The target is a DUF1902 domain-containing protein from Paracoccus: MSEAPIVVKVGWDGGAGVWVATSDDVRGLAVEADDFAKLNEKVKLALYDLIELNGFPHKGDEIPLNLVKEDTLSFAECA

The starting antibody Fv, numbered sequentially along each chain, is: VH: EVQLVESGGGLVQPGGSLRLSCAASEISFRHNIMRWVRQAPGKGLEWVSDILDRGVSWYADSVKGRFSISRDNSKNTMYLQMSDLRAEDTAVYYCARGTPESPFGMNVWGQGTTVTVSS VL: DIQMTQSPASLSASVGDRVTISCQASQDILGFLNWYQHKPGRAPKLLIFDASNLHTGVPSRFSGSGSGTHFTLTISSLQPEDIATYYCLQEGGSPHTFGGGTKVEIK

Computed backbone of the complex, before any changes:
Amino acid sequence: MSEAPIVVKVGWDGGAGVWVATSDDVRGLAVEADDFAKLNEKVKLALYDLIELNGFPHKGDEIPLNLVKEDTLSFAECA
Amino acid sequence: EVQLVESGGGLVQPGGSLRLSCAASEISFRHNIMRWVRQAPGKGLEWVSDILDRGVSWYADSVKGRFSISRDNSKNTMYLQMSDLRAEDTAVYYCARGTPESPFGMNVWGQGTTVTVSS
Amino acid sequence: DIQMTQSPASLSASVGDRVTISCQASQDILGFLNWYQHKPGRAPKLLIFDASNLHTGVPSRFSGSGSGTHFTLTISSLQPEDIATYYCLQEGGSPHTFGGGTKVEIK
């Protein structure tokens, strides 16, 4: 039985030199790391705690997790 | 009846270090977010840091790189290690804890401990 | 960082008056805003969590409303024990930020 994954949005903050992870699915998730592997580990550690605190509904022993980086192609005023 | 008690405040010179402690007398830290909040003389409240049960933590920009939050759940104690202290770190420091009803709402607070950074 | 603008900075009202305090966020924080009461020499006390939920044991004369960027705390009938400074705290983004506070006094 599959469940809908927790979606974690991941982005690079060039000004601070860190990866940043947040989620609309799990309140309180705001994780930073200068390395993506470190970010992924911190996200999992934080999610264990935050899921317990928020009572996030799930049916199995495992919850699927999607780390999603959204990016944009810019077509600013080409003339 | 539930209490958090801060300790470790005092007078320190700029560039110095202090470690604050926050101990619970009748509550467990397990499965709770713990928080430090400070108030400088004549100023409002400022959030300093949070820590989760498994140690993931966050800091205000003003203290990032200088302060380190930690917790020892077996002792029901949270710590704030402060380094490279500056005059603007002078404040009363409060610890606070959330509950399952309001994990982020911080409904249990200590009385505060005073840190003075002065030459 | 999300800036919280709290107004007024201070107010003076009579016992029984209705008092309204507002907080404006620089970015959408959904409903993730809490209200605290802080009296000198005392620890801060949670009044309202998540914009509108009254914390257990807080008198029903306190209420909160708002979402997005604009929030209010209302005391429907001011009592002498409500003399304090009131703070909003946003938890919609990191770092978490307090408003500047509103000092409430009795005339």

Every structure and change in binding described here is a computer prediction, not an observation.

Is the H:L52R design worse at binding the target than the starting sequence? Yes, it is predicted to be worse. H:L52, in CDR-H2, lies against the target's helical residues A46, D49 and L50 (H: and L: mark the heavy and light chains; target residues have no prefix). With arginine, the complex cannot be placed reliably. Despite the nearby acid, a long, charged side chain probably suits this largely nonpolar spot poorly.

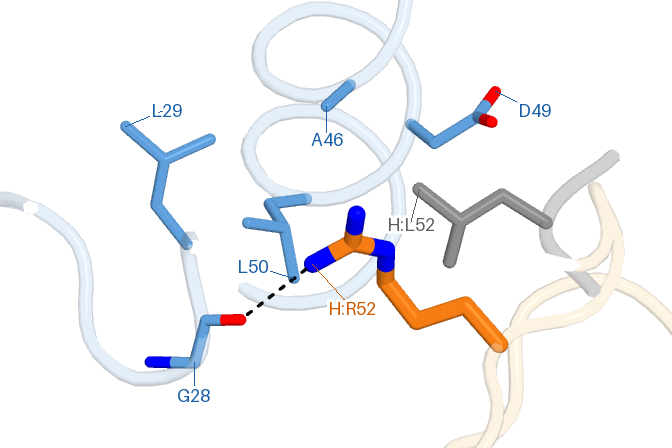
H:L52R beside target A46, D49 and L50, with the old side chain gray, the new one orange and target residues blue. Here and below, any dashes link polar atoms that lie close in one sampled model; the text counts only contacts that most of the models share.

Should we consider H:H31K a downgrade from the parent sequence, our best so far? No, it is a predicted upgrade. The CDR-H1 histidine touches E52 and hydrogen-bonds to it. Lysine keeps the contact and forms a salt bridge, so its dependable positive charge is the likely benefit. We carry this mutation forward.

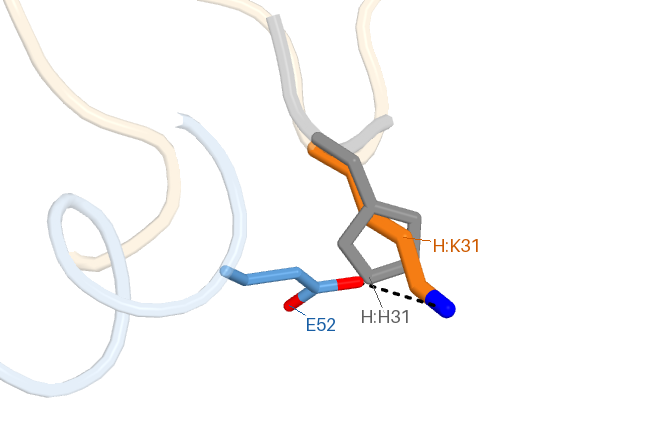
H:H31K next to target E52.

Is H:V56S better, worse, or the same as the parent sequence for binding? Far worse, by the prediction. This CDR-H2 valine rests on the helical residues L45 and A46, and the serine design has no dependable bound structure. A small, polar side chain presumably cannot replace that hydrophobic contact.

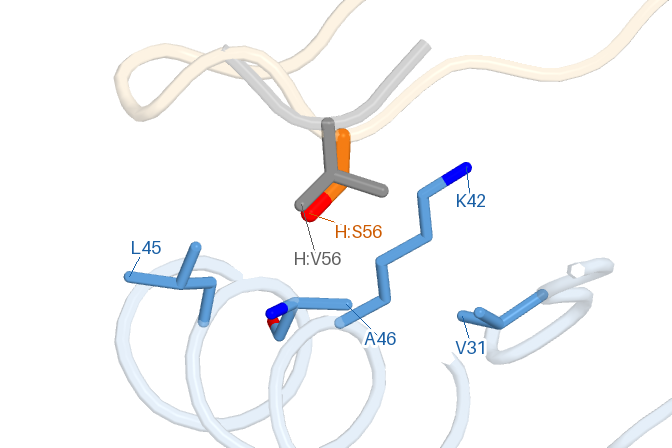
H:V56S with target K42, L45 and A46.

Does H:R54S bind less well than the parent sequence? Yes, it is computed to be far worse. H:R54, also in CDR-H2, lies along L45, Y48 and D49, holding D49 through both a salt bridge and a backbone hydrogen bond. With serine, the binding arrangement becomes uncertain, plausibly because reach and charge disappear together.

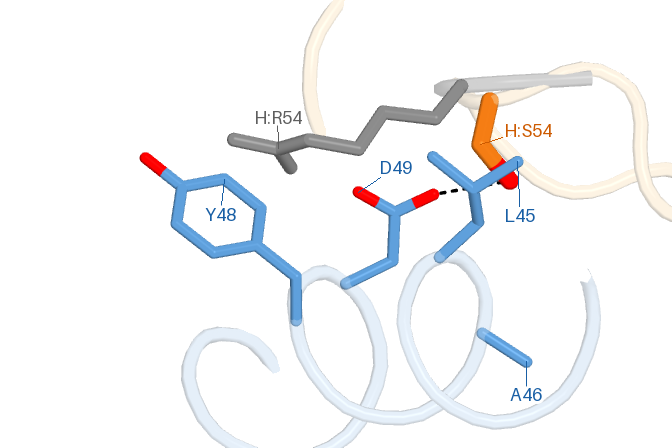
H:R54S with target L45, Y48 and D49.

Would H:D53P count as a step down from the parent sequence? No, the model makes it a step up. The CDR-H2 aspartate has a backbone hydrogen bond to D49, but it also puts two negative charges close together. Proline gives up the bond and simply rests against D49. Relief of repulsion is a likely reason, and a stiffer loop may help. The mutation stays.

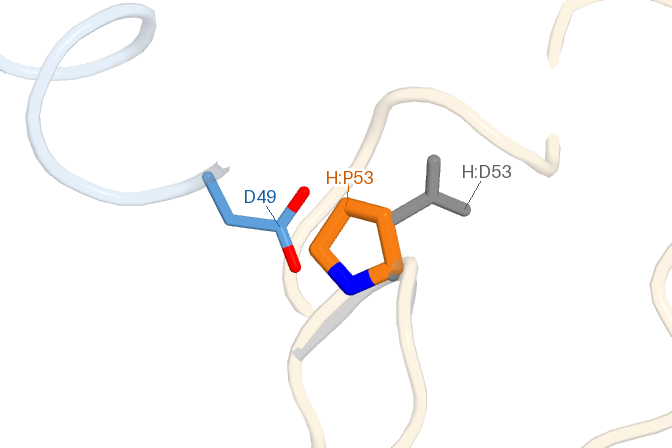
H:D53P beside target D49.

How does L:F32Y/L:S94T compare with the parent sequence: better, worse, or the same? Better, as modelled. In CDR-L1, tyrosine leans on the target's loop residue R27 just as phenylalanine does. In CDR-L3, threonine only grazes A30, as does serine. These contacts do not explain the gain, and we cannot credit either mutation alone. Both go forward.

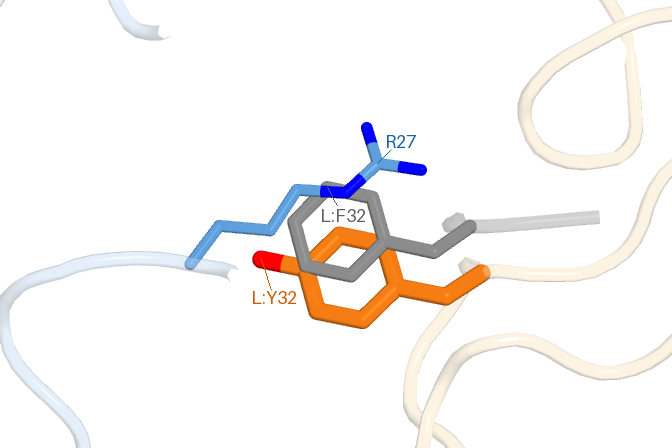
L:F32Y beside target R27.

Is H:I33M/H:F104V a poorer binder than the parent sequence? Yes, it is expected to be poorer. H:I33 in CDR-H1 sits against L53, which methionine hardly touches. H:F104 in CDR-H3 spans R27, L50, L53 and N54, whereas valine only brushes R27 and N54. A salt bridge appears between L:E91 and R27 but apparently does not repay the lost packing. Either mutation, or both, could be responsible.

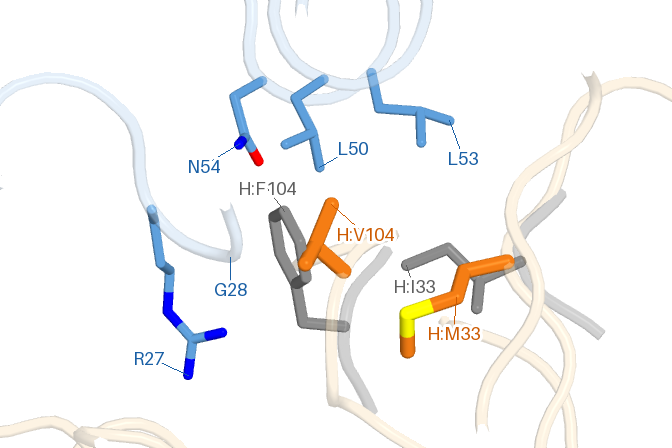
H:I33M/H:F104V with target R27, L50, L53 and N54.

Should H:L52S/H:P53I be called a downgrade? Yes, and the predicted drop is large. In the parent sequence, the leucine covers A46, D49 and L50 while the proline meets D49. The new design yields no trustworthy complex from which to read contacts. Losing leucine's nonpolar surface is a reasonable suspect, but replacing proline may also reshape CDR-H2.

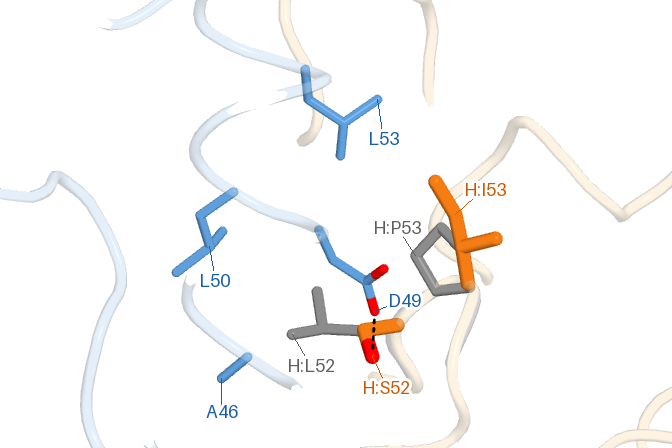
H:L52S/H:P53I with target A46, D49 and L50.

Can you tell whether H:F104Y/L:Y32R binds better, worse, or the same? Worse, the model says. H:Y104 still contacts R27, L50 and N54, and adds hydrogen bonds to N54 and the backbone of R27, but it loses L53. L:R32 stays against R27, now setting positive charge beside positive charge. That repulsion may outweigh the new bonds, although this pair cannot tell us what H:F104Y would do alone.

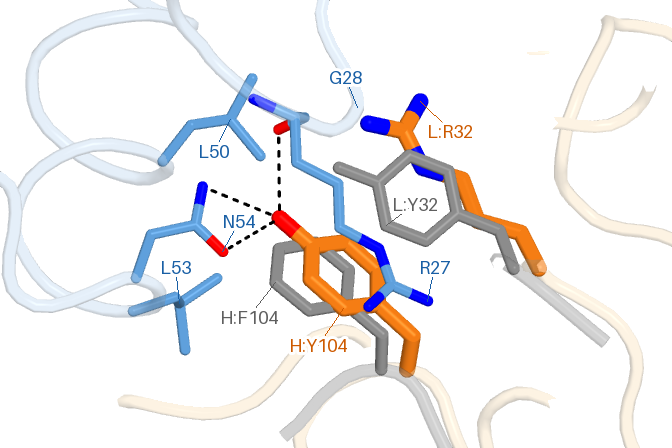
H:F104Y/L:Y32R with target R27, L50, L53 and N54.

Is H:P53T/L:Y32L worse at binding than the parent sequence? Yes, far worse in the prediction. It removes both the proline against D49 and the aromatic ring against R27, and no convincing bound arrangement emerges. A looser CDR-H2 and the loss of a flat face for R27 could each contribute.

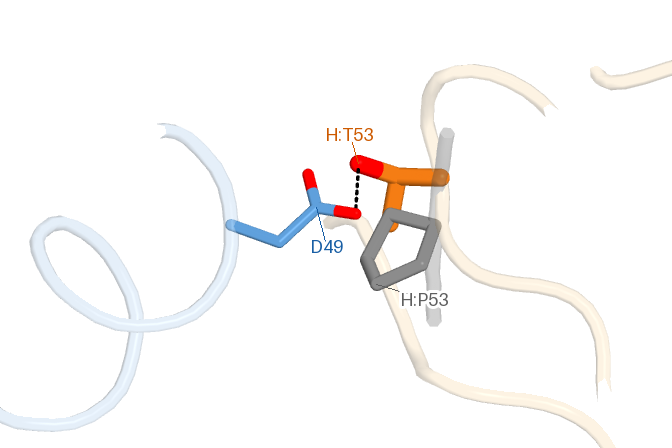
H:P53T beside target D49.

Ought we to regard L:Y32N as a downgrade? Yes, a computed downgrade. Asparagine still touches R27 and even gains a hydrogen bond to it. Since this mutation comes alone, it suggests that a broad aromatic surface serves the target's arginine better than a small polar partner does.

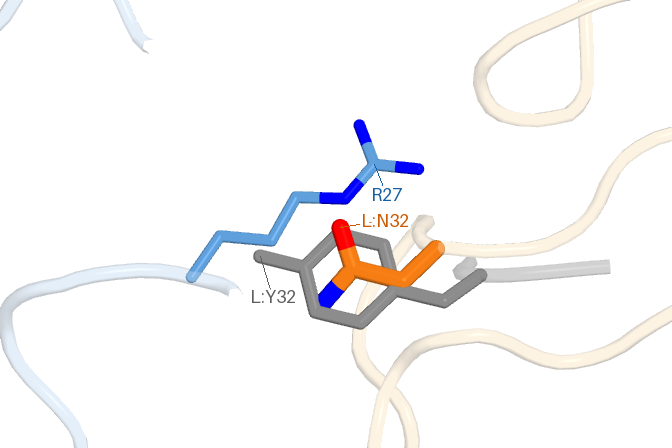
L:Y32N next to target R27.

Is H:W58G better, worse, or the same as the parent sequence? It is predicted to be better. The CDR-H2 tryptophan contacts A30 and V31 and hydrogen-bonds to the backbone of A30, while glycine makes no lasting contact with the target. Nearby, however, H:V56 now reaches K42. Removing the bulky ring may let the loop settle against the helix, though the contacts explain the gain only partly. We keep the glycine.

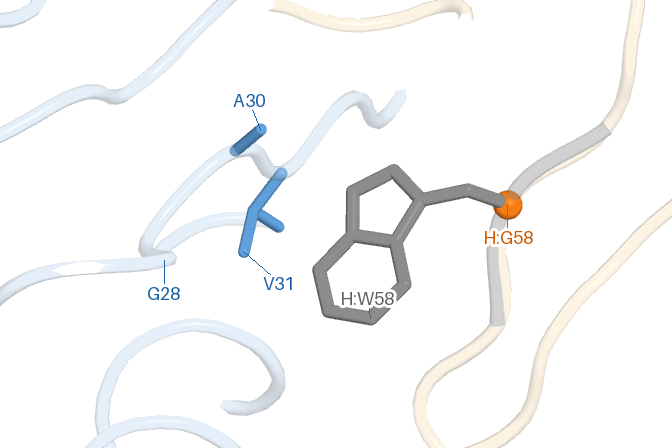
H:W58G with target G28, A30 and V31.

Does L:D50R bind the target worse than the parent sequence? Yes, modelled binding is much worse. The CDR-L2 aspartate forms a salt bridge with R27, and arginine replaces that attraction with a like charge. L:E91 picks up a salt bridge to R27, but this seems too little to offset the reversal.

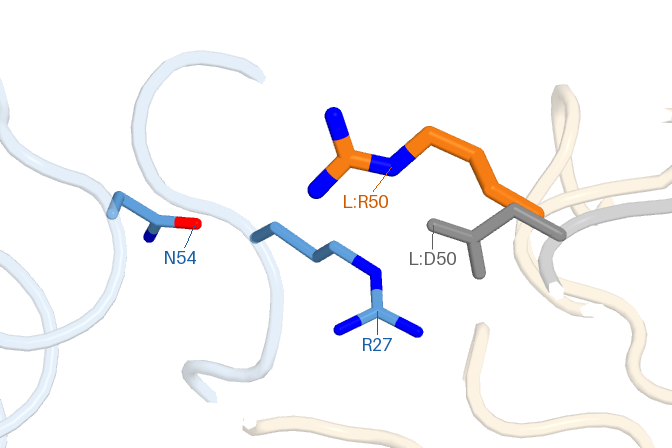
L:D50R with target R27 and N54.

Should the reversion H:P53D be considered a step down? Yes, it is a predicted step down. Proline's packing against D49 gives way to the original backbone hydrogen bond, and the two acids are neighbors again. The preference for proline thus holds in this newer background, consistent with repulsion costing more than the bond returns.

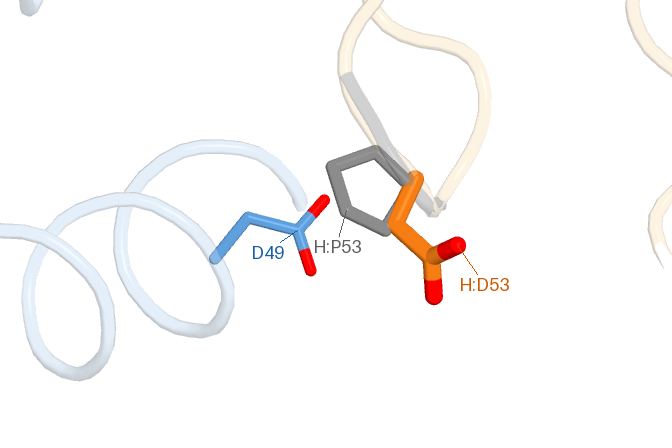
H:P53D next to target D49.

What would you say of H:L52Y: better, worse, or the same? Far worse, as computed. Tyrosine retains leucine's contacts with A46, D49 and L50 and adds a hydrogen bond to the backbone of G28. Elsewhere, H:R54 gains a salt bridge to E52, L:T94 settles onto A30, and L:D1 comes near the like-charged D13. These scattered changes suggest that the larger ring shifts the whole antibody unfavorably. Alongside the arginine and serine designs, this points to a site that prefers leucine's size and nonpolar character.

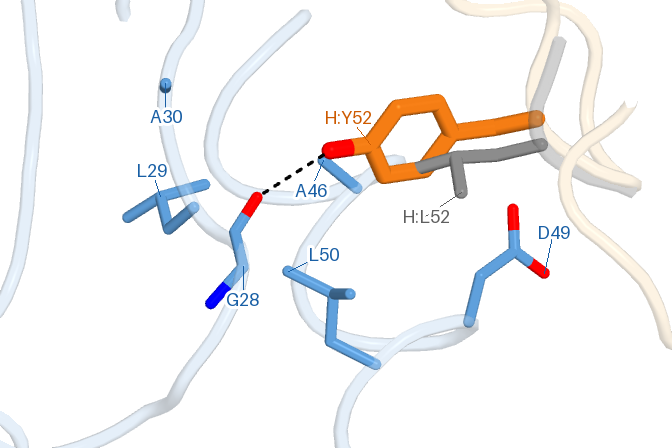
H:L52Y with target G28, A46, D49 and L50.

The best design overall carries H:H31K/H:D53P/H:W58G/L:F32Y/L:S94T. It is predicted to bind far better than the starting antibody, with moderate confidence in the modelled interface. Its sequence is: VH: EVQLVESGGGLVQPGGSLRLSCAASEISFRKNIMRWVRQAPGKGLEWVSDILPRGVSGYADSVKGRFSISRDNSKNTMYLQMSDLRAEDTAVYYCARGTPESPFGMNVWGQGTTVTVSS VL: DIQMTQSPASLSASVGDRVTISCQASQDILGYLNWYQHKPGRAPKLLIFDASNLHTGVPSRFSGSGSGTHFTLTISSLQPEDIATYYCLQEGGTPHTFGGGTKVEIK

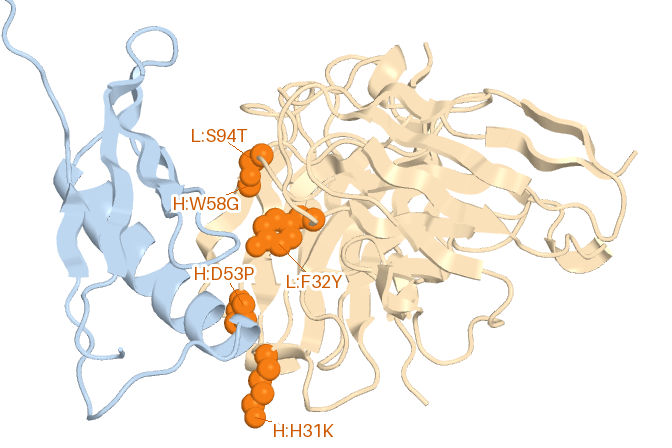
The final complex, with the target pale blue, the binder pale orange and side chains that differ from the start as orange spheres.

So what does this target want from a binder? Along its helical surface, the predictions favor a closely fitting CDR-H2: leucine at H:52 against A46, D49 and L50, proline at H:53, arginine at H:54 to pair with D49, and nonpolar valine at H:56. Glycine is preferred to tryptophan at H:58. H:I33 and H:P103 cover L53, while aromatic H:F104 reaches from L50 and N54 to R27. Around R27, the favored partners are an aromatic ring at L:32 and an acid at L:50. Framework residue H:K64 pairs with E32, and lysine is favored at H:31, although its bridge to E52 is not among the final model's contacts.

The predictions argue against placing like charges beside D49 or R27, shrinking H:54 or H:56 to serine, and putting a bulky or charged residue at H:52. They also suggest that an extra hydrogen bond is a poor trade for good fit and complementary charge.